The target is antibiotic biosynthesis monooxygenase from Gammaproteobacteria.

Target sequence: MMISVFAVMIAKAGKKQQVLEIARANLNTVRAEQGCHEYRLVEDASDAGAFQKKLGEESFAFIEQWESMVALEAHLTTPHMQAYAKNTKDLLEDSAIYVMQSAD

Starting antibody Fv, numbered sequentially along each chain: VH: QVQLVESGGGLVKPGGSLRLSCVSSGFTEDFIFMSWVRQAPGGGLEWVANIDYSGKYTYYVDSVKGRFTSSRDNTKNSLFLQLNSLRAEDTGIYYCTRSNSYSWNWGQGTLVTVSS VL: DVVLTQSPLSLPVILGQPASISCRSSQSFVQPYGIIFLNWFQQRPGQSPRRLIYKVSIRDSGVPERFSGSGSGTDFTLEISRVEAEDVGIYYCMQIYSSKYTFGQGTKVEIK

Structure prediction before any mutation:
Amino acid sequence: MMISVFAVMIAKAGKKQQVLEIARANLNTVRAEQGCHEYRLVEDASDAGAFQKKLGEESFAFIEQWESMVALEAHLTTPHMQAYAKNTKDLLEDSAIYVMQSAD
Amino acid sequence: QVQLVESGGGLVKPGGSLRLSCVSSGFTEDFIFMSWVRQAPGGGLEWVANIDYSGKYTYYVDSVKGRFTSSRDNTKNSLFLQLNSLRAEDTGIYYCTRSNSYSWNWGQGTLVTVSS
Amino acid sequence: DVVLTQSPLSLPVILGQPASISCRSSQSFVQPYGIIFLNWFQQRPGQSPRRLIYKVSIRDSGVPERFSGSGSGTDFTLEISRVEAEDVGIYYCMQIYSSKYTFGQGTKVEIK
């Protein structure tokens, strides 16, 4: 069963671009993982209008699609995700991770 | 029902080679890694190798790096472990394993004996 | 390298009484999202292992409620609330990190 993830990263003040640099360097490695169907960085769109709930000025998110829960769990145990976690630990204030499945 | 069946074990002298096979049958809906785990006589479990479905990502315990190579043939639902430069400490039962979203499957094991 | 140290290595138990097995990791790893991939396996005499617990505390399908897992950081515990005769065997903790597996030495559970 396909697993969707929306992972919001909240950087410490002034640190968003450093976290994004680390995240960008990891994109191709993650996209090459078995079971990765989508792995993208997103941030607040400018000019979306009054209905927009914003992630925040120091925030960005990952939009992810994984073939299964096992694929997501394998991803989280990889050396490159370990490195991401280590290198961003002191740059992030918080995160909010939403793991979702089809509701169709 | 998922079944994993290992074969290819046997008696071999130090420095020799063996090729282990693991054939899976039944349905597994999702998995990423297949693994080899060994157990010395009267001893505990030791992880040996992981290989992903594509064969691109392989990982080995340090004591076997450069001597053991894992591979797979997905068209035959087969996993292989090539054992080269065998040593007495490689003696044991070799299990093929895989995990999916619901369970962790193990074979019955194949015995490898490395002795003069 | 990671080492998992189990205690005790031999655990004689009394039927119907609780039992507890400790597993200590040599390192506390920084994990994405704080998830700890710590498992417990049971190997009955003459059989292949089976998984009991994954992600520290989640029972695998078909595992009796008398088994529970807990822990955080480097210290983890498997508990059997009321030991039954079928629980005889060797129990292993196992951690997944950097796409590698590490097993503890095993704890042999046997009836007094």

All structures and binding effects described here are computed predictions, not measurements.

## Mutant 1

Light Q31A with light S99G gives a large predicted loss, and no reliable complex emerges. Light Gln31 only grazes target Leu76 and Ala85, while light Ser99 makes a backbone hydrogen bond with target Thr77. Glycine could keep that bond, so the contacts do not explain the result.

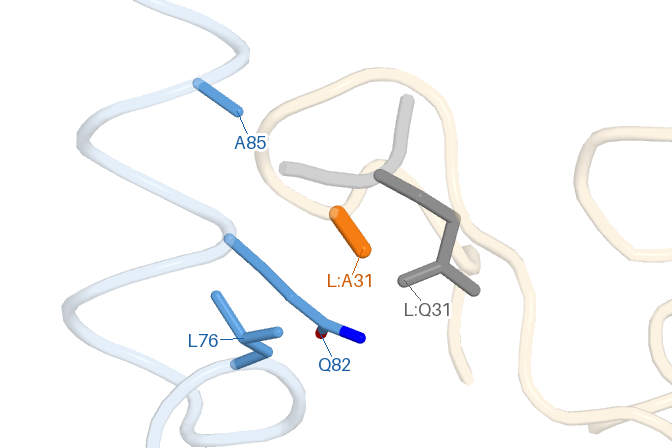
Light Q31A near target Leu76, Gln82 and Ala85, with the old side chain gray, the new one orange and target residues blue. Only one of the repeated predictions is pictured each time, with dashes for its possible hydrogen bonds; only those that persist from model to model count as bonds in the text.

## Mutant 2

Light I35L, F37Y and Y97S bring a large predicted loss, leaving the binding mode uncertain. Light Phe37 lies against target Glu73, Leu76 and Thr77, where an added hydroxyl may fit poorly. Serine also removes the ring that light Tyr97 rests on target Gln82.

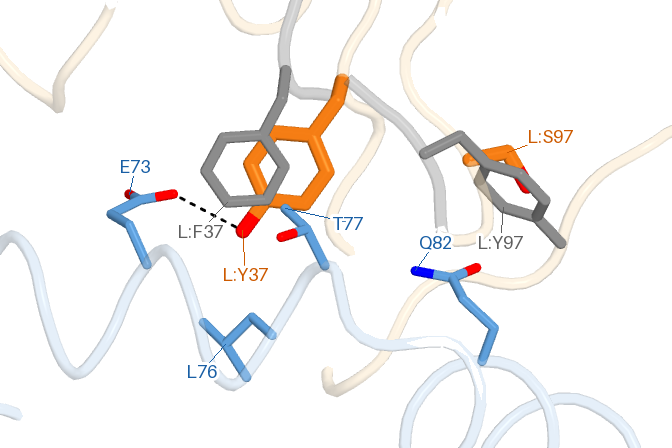
Light F37Y and Y97S beside target Glu73, Leu76, Thr77 and Gln82.

## Mutant 3

With light Y33R and S99N, the predicted loss is large and the antibody has no dependable placement. Light Tyr33 sits against target Leu76 and Ile97, hydrophobic neighbours that plausibly suit a ring better than a flexible, charged arginine.

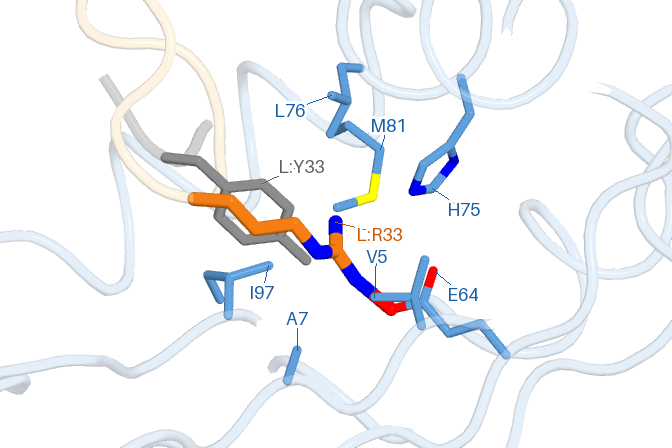
Light Y33R near target Glu64, Leu76 and Ile97.

## Mutant 4

Heavy Y59L and light S99Y produce a predicted loss. Heavy Leu59 gives up the tyrosine's contact with target Pro79. Light Tyr99 reaches target Thr77, Thr78 and Pro79, but both it and light Ser98 lose their backbone hydrogen bonds to Thr77, suggesting that the bulky ring displaces the loop.

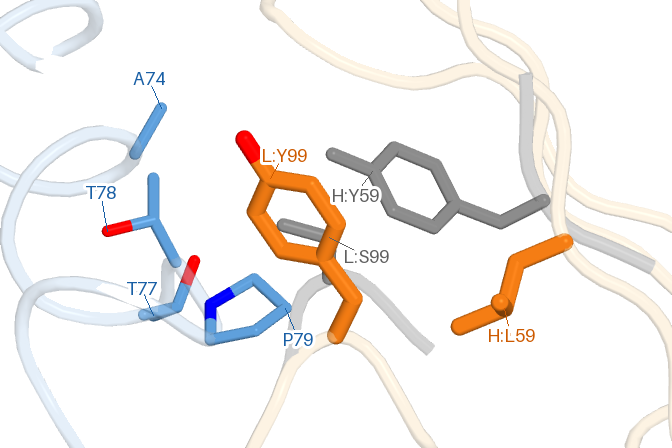
Light S99Y and heavy Y59L around target Thr77, Thr78 and Pro79.

## Mutant 5

Heavy Y57N with light V30P leaves predicted binding essentially unchanged. Heavy position 57 sheds a marginal contact with target Ala32, while light Pro30 keeps the valine's contacts with target Ala85 and Lys89 and adds Lys86. The starting antibody remains the working design.

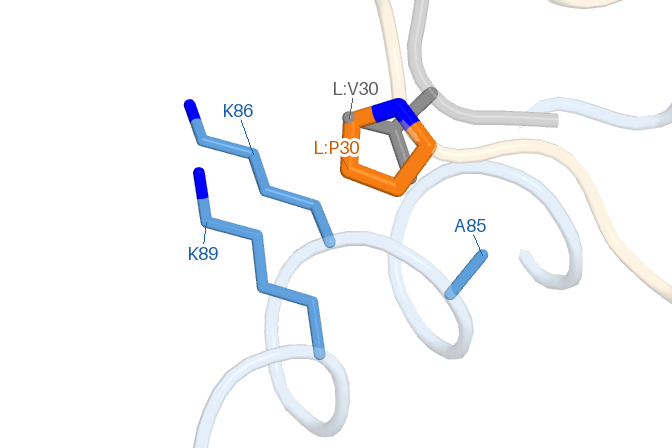
Light V30P beside target Ala85, Lys86 and Lys89.

## Mutant 6

Combining heavy F31P with light K55N and S98W causes a large predicted loss, with no credible complex. Asparagine cannot reproduce the salt bridge from light Lys55 to target Glu73, and tryptophan may crowd target Thr77 and Pro79, which light Ser98 approaches closely.

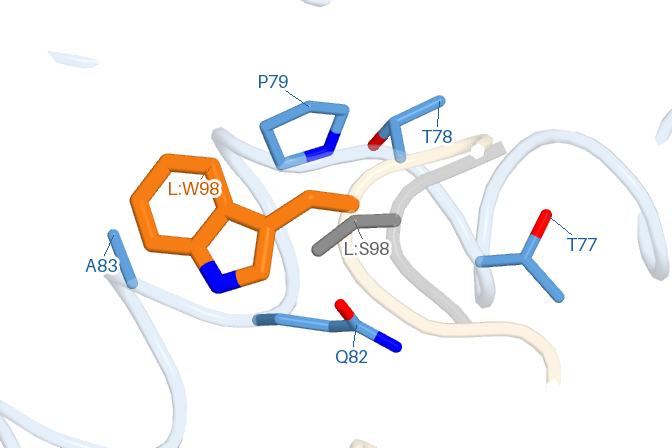
Light S98W near target Thr77, Pro79 and Gln82.

## Mutant 7

Heavy S101Y and light Y33F yield a large predicted loss and an unresolved binding mode. Phenylalanine retains the ring that meets target Leu76 and Ile97, so the missing hydroxyl may matter. Alternatively, tyrosine may be too large where heavy Ser101 skims target Ser68 and Val70.

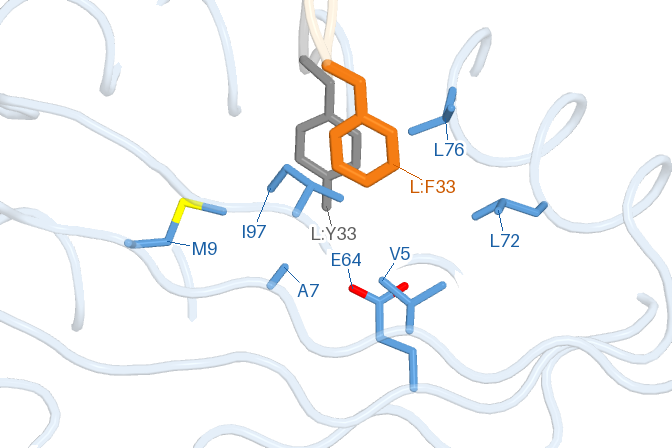
Light Y33F among target Met9, Glu64, Leu76 and Ile97.

## Mutant 8

For heavy N100D with light Y33E, F37E and I96L, the predicted loss is large, and no convincing complex forms. Both light-chain rings touching target Leu76 become carboxylates. This probably sacrifices hydrophobic packing and brings negative charge toward target Glu64 and Glu73.

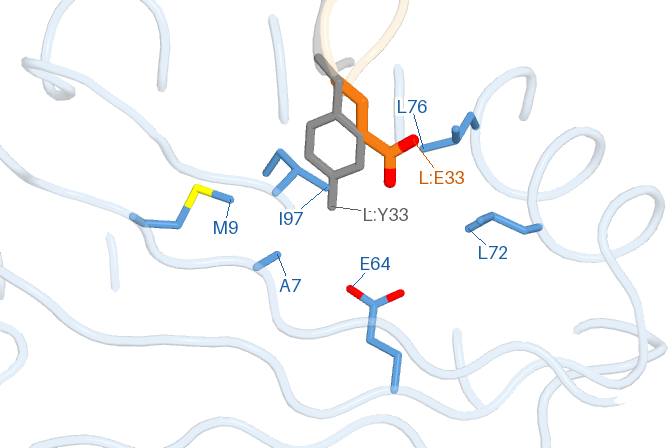
Light Y33E, overlaid on the working design's complex, near target Glu64, Leu76 and Ile97.

## Mutant 9

Heavy Y57F together with light P32K, Y33F and F37Q results in a large predicted loss, without a trustworthy structure. Light Pro32 nestles against target Leu76, Met81 and Ala85, an unpromising setting for lysine's charge. The altered aromatics at light 33 and 37 could also contribute.

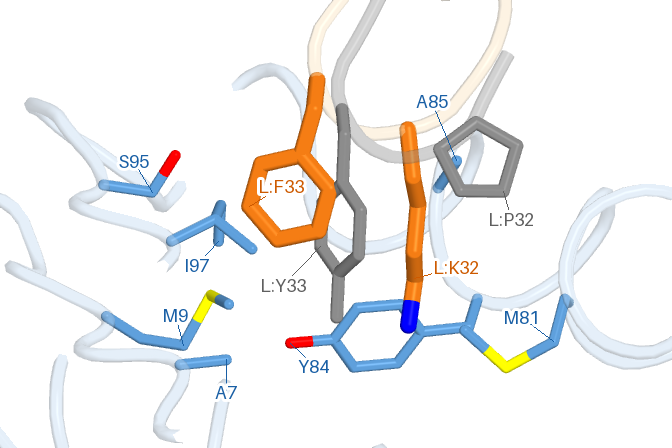
Light Y33F and P32K, overlaid on the working design's complex, near target Met81, Ala85 and Ile97.

## Mutant 10

Heavy Y53R with light Q31A, S98A and S99G gives a predicted gain and becomes the working design. Heavy Arg53 keeps the tyrosine's contact with target Gln34, adds a hydrogen bond to its backbone and reaches target Ala71. Heavy Ser54 also bonds to Gln34, and heavy Ile32 and Ser101 now meet target Glu73.

Light positions 98 and 99 lose their backbone bonds to target Thr77, with Ala98 bonding to target Gln82 instead. Since Q31A and S99G alone were a predicted loss, Y53R, S98A or both apparently change how that pair is accommodated.

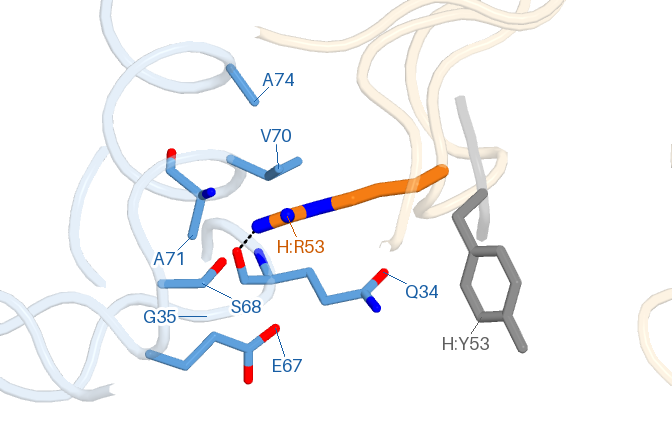
Heavy Y53R near target Gln34, Glu67 and Ala71, with the previous antibody overlaid on the new complex.

## Mutant 11

Heavy D30S plus light Y33H, F37R and Y97F leads to a large predicted loss, with placement uncertain. Removing heavy Asp30 should ease repulsion from target Glu67. Any benefit is presumably outweighed by disturbing light Tyr33, against target Met9, Leu76 and Ile97, or light Phe37, against target Thr77.

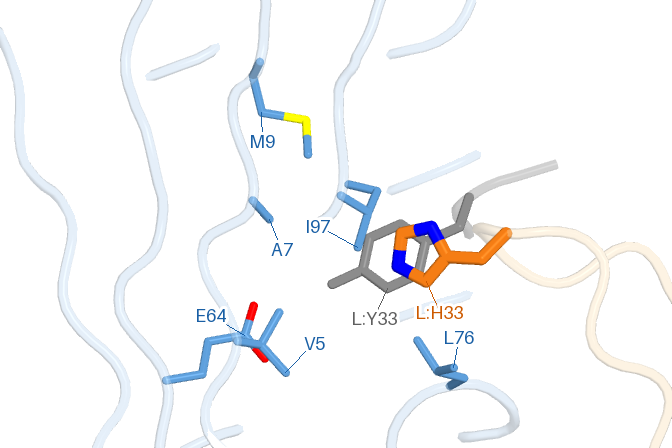
Light Y33H among target Met9, Glu64, Leu76 and Ile97.

## Mutant 12

Heavy Y57N with light F29L and K100R delivers a predicted gain, and all are carried forward. None of these positions touches the target consistently, before or after, so the effect is probably indirect. Light Gly99 regains the backbone bond to target Thr77, light Ile96 returns to that threonine, and light Ala98 settles against target Gln82.

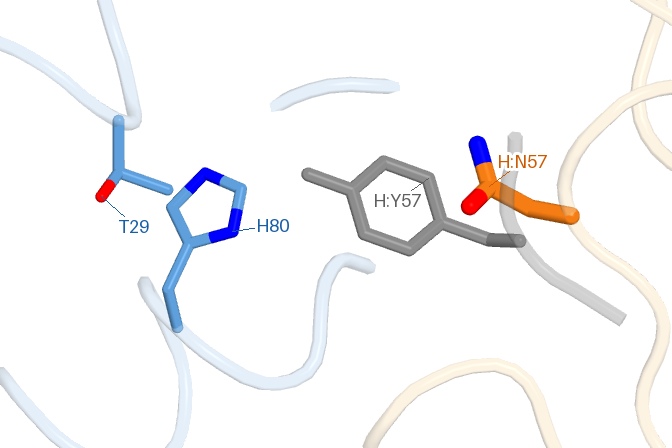
Heavy Y57N with target Thr29 and His80.

## Mutant 13

Heavy R53L and N100V with light A31Q and A98S incur a large predicted loss. Leucine still touches target Gln34 but lacks heavy Arg53's hydrogen bond to it and salt bridge to target Glu67. Heavy position 100 loses target Val70, and light Ser98 keeps target Pro79 but loses Gln82. A new hydrogen bond from light Gln31 to Gln82 apparently cannot compensate.

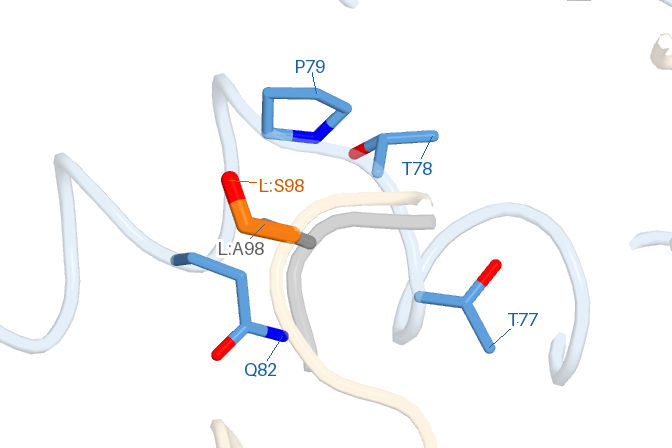
Light A98S beside target Thr77, Pro79 and Gln82.

## Mutant 14

Light P32S and I35Y register a predicted loss. Light Tyr35 gains firmer contact with target Glu73 and Leu76, but light Ser32 only brushes the surface around target Leu76, Met81 and Ala85 that proline fills. Proline's nonpolar ring and rigid backbone may be worth more than the added tyrosine.

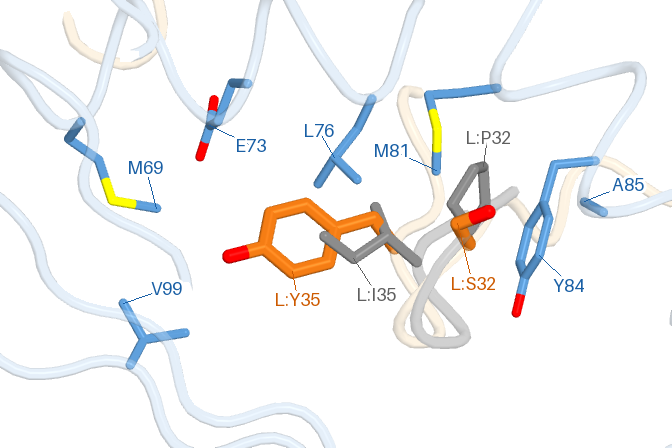
Light P32S and I35Y near target Glu73, Leu76, Met81 and Ala85.

## Mutant 15

Heavy F31I, S54W and Y59P with light Y33D give a large predicted loss, and the complex cannot be modelled reliably. Light Tyr33 now contacts target Ala7, Met9, Leu76 and Ile97 and hydrogen-bonds to target Glu64. Aspartate would likely leave this pocket underfilled and repel the glutamate, although the heavy-chain mutations may share responsibility.

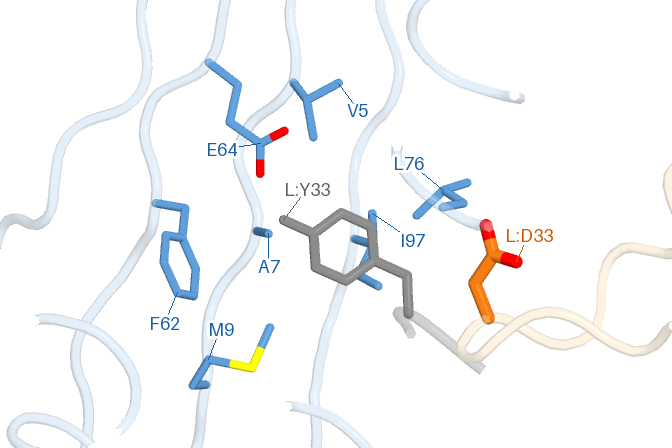
Light Y33D among target Ala7, Met9, Glu64, Leu76 and Ile97.

## Mutant 16

With heavy F31Y, F33I and Y59S and light P32L, there is a large predicted loss. Heavy Tyr31 gains target Gln34, Val70 and Ala71, but heavy Ser59 releases target Pro79, and light Leu32 slips from target Leu76, Met81 and Gln82 toward Tyr84. Heavy Arg53 also loses its hydrogen bond to Gln34, suggesting disruption across the interface.

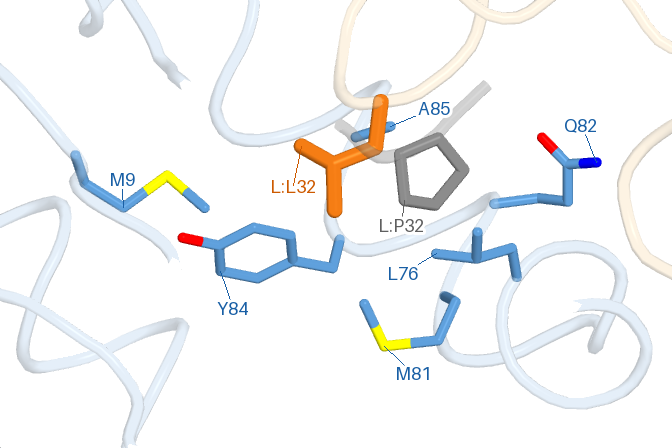
Light P32L near target Leu76, Met81, Tyr84 and Ala85.

## Mutant 17

Heavy W104F and light I35V produce a predicted gain and enter the working design. Heavy position 104 has no persistent target contact with either ring, and light Val35 grazes target Leu76 just as isoleucine does. Light Pro32 loses Leu76 and heavy Asp30 approaches the like-charged target Glu67, so the contacts leave the gain unexplained.

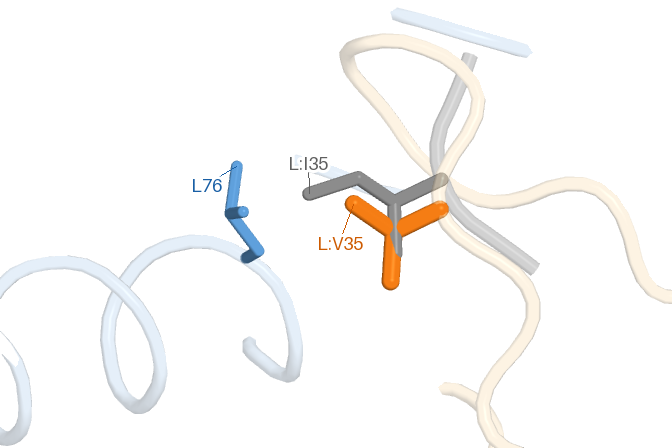
Light I35V beside target Leu76.

## Mutant 18

Heavy F31P and Y59R show a large predicted loss. Heavy Pro31 loses a faint contact with target Val70, and heavy Arg59 only skims target Pro79, which the tyrosine covers. Heavy Ile32 shifts from target Glu73 and Ala74 to Val70, possibly because proline reshapes its loop.

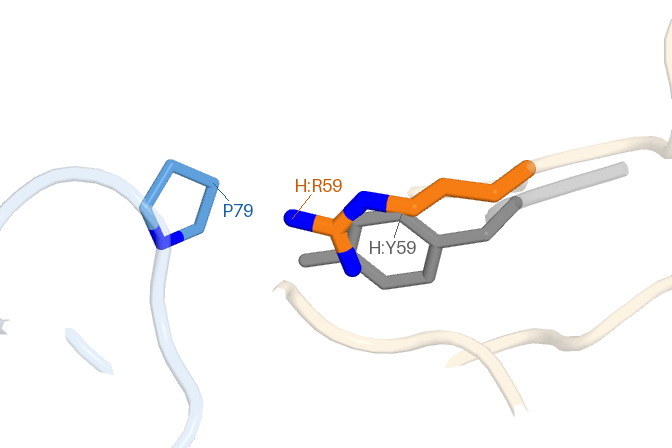
Heavy Y59R beside target Pro79, with the working design overlaid on the mutant's complex.

## The final design

Mutant 17 is the best design overall, with a confidently modelled interface and a large predicted gain over the start. It carries heavy Y53R, Y57N and W104F, and light F29L, Q31A, I35V, S98A, S99G and K100R.

Final sequence: VH: QVQLVESGGGLVKPGGSLRLSCVSSGFTEDFIFMSWVRQAPGGGLEWVANIDRSGKNTYYVDSVKGRFTSSRDNTKNSLFLQLNSLRAEDTGIYYCTRSNSYSFNWGQGTLVTVSS VL: DVVLTQSPLSLPVILGQPASISCRSSQSLVAPYGVIFLNWFQQRPGQSPRRLIYKVSIRDSGVPERFSGSGSGTDFTLEISRVEAEDVGIYYCMQIYAGRYTFGQGTKVEIK

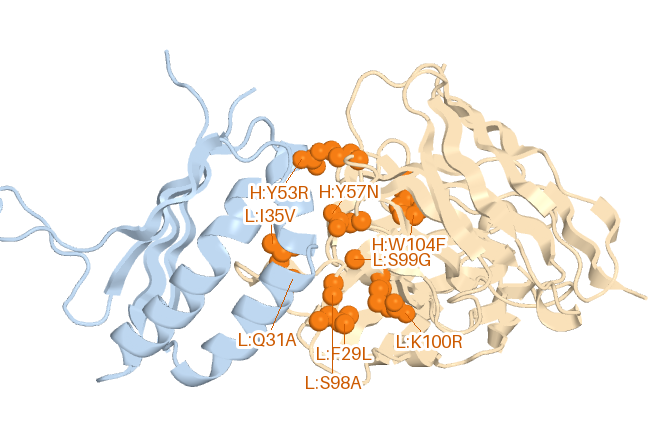
The final complex, with the target pale blue, the antibody pale orange and side chains that differ from the start as orange spheres.

## What the target wants

The predictions favor tyrosine at light 33, with its ring among target Ala7, Met9, Leu76 and Ile97 and a hydrogen bond to Glu64. They also favor proline at light 32 against target Met81 and Ala85, phenylalanine at light 37 against target Leu76 and Thr77, and tyrosine at heavy 59 over target Pro79. Every mutant altering one of these is a predicted loss, though always with other mutations present.

Small residues suit light 98 and 99, letting the loop approach target Pro79 and Gln82 and bond to the Thr77 backbone. Hydrogen-bond donors are favored at the polar sites: heavy Arg53 at target Gln34, and light Lys55 and heavy Ser101 at target Glu73. Heavy Asn100 and Tyr102 cover target Val70.

The models argue against charges on the hydrophobic patch, bulky rings at light 98 and 99, and trading established contacts for new ones. Modest changes away from the main contacts can accompany predicted gains and remain worth exploring.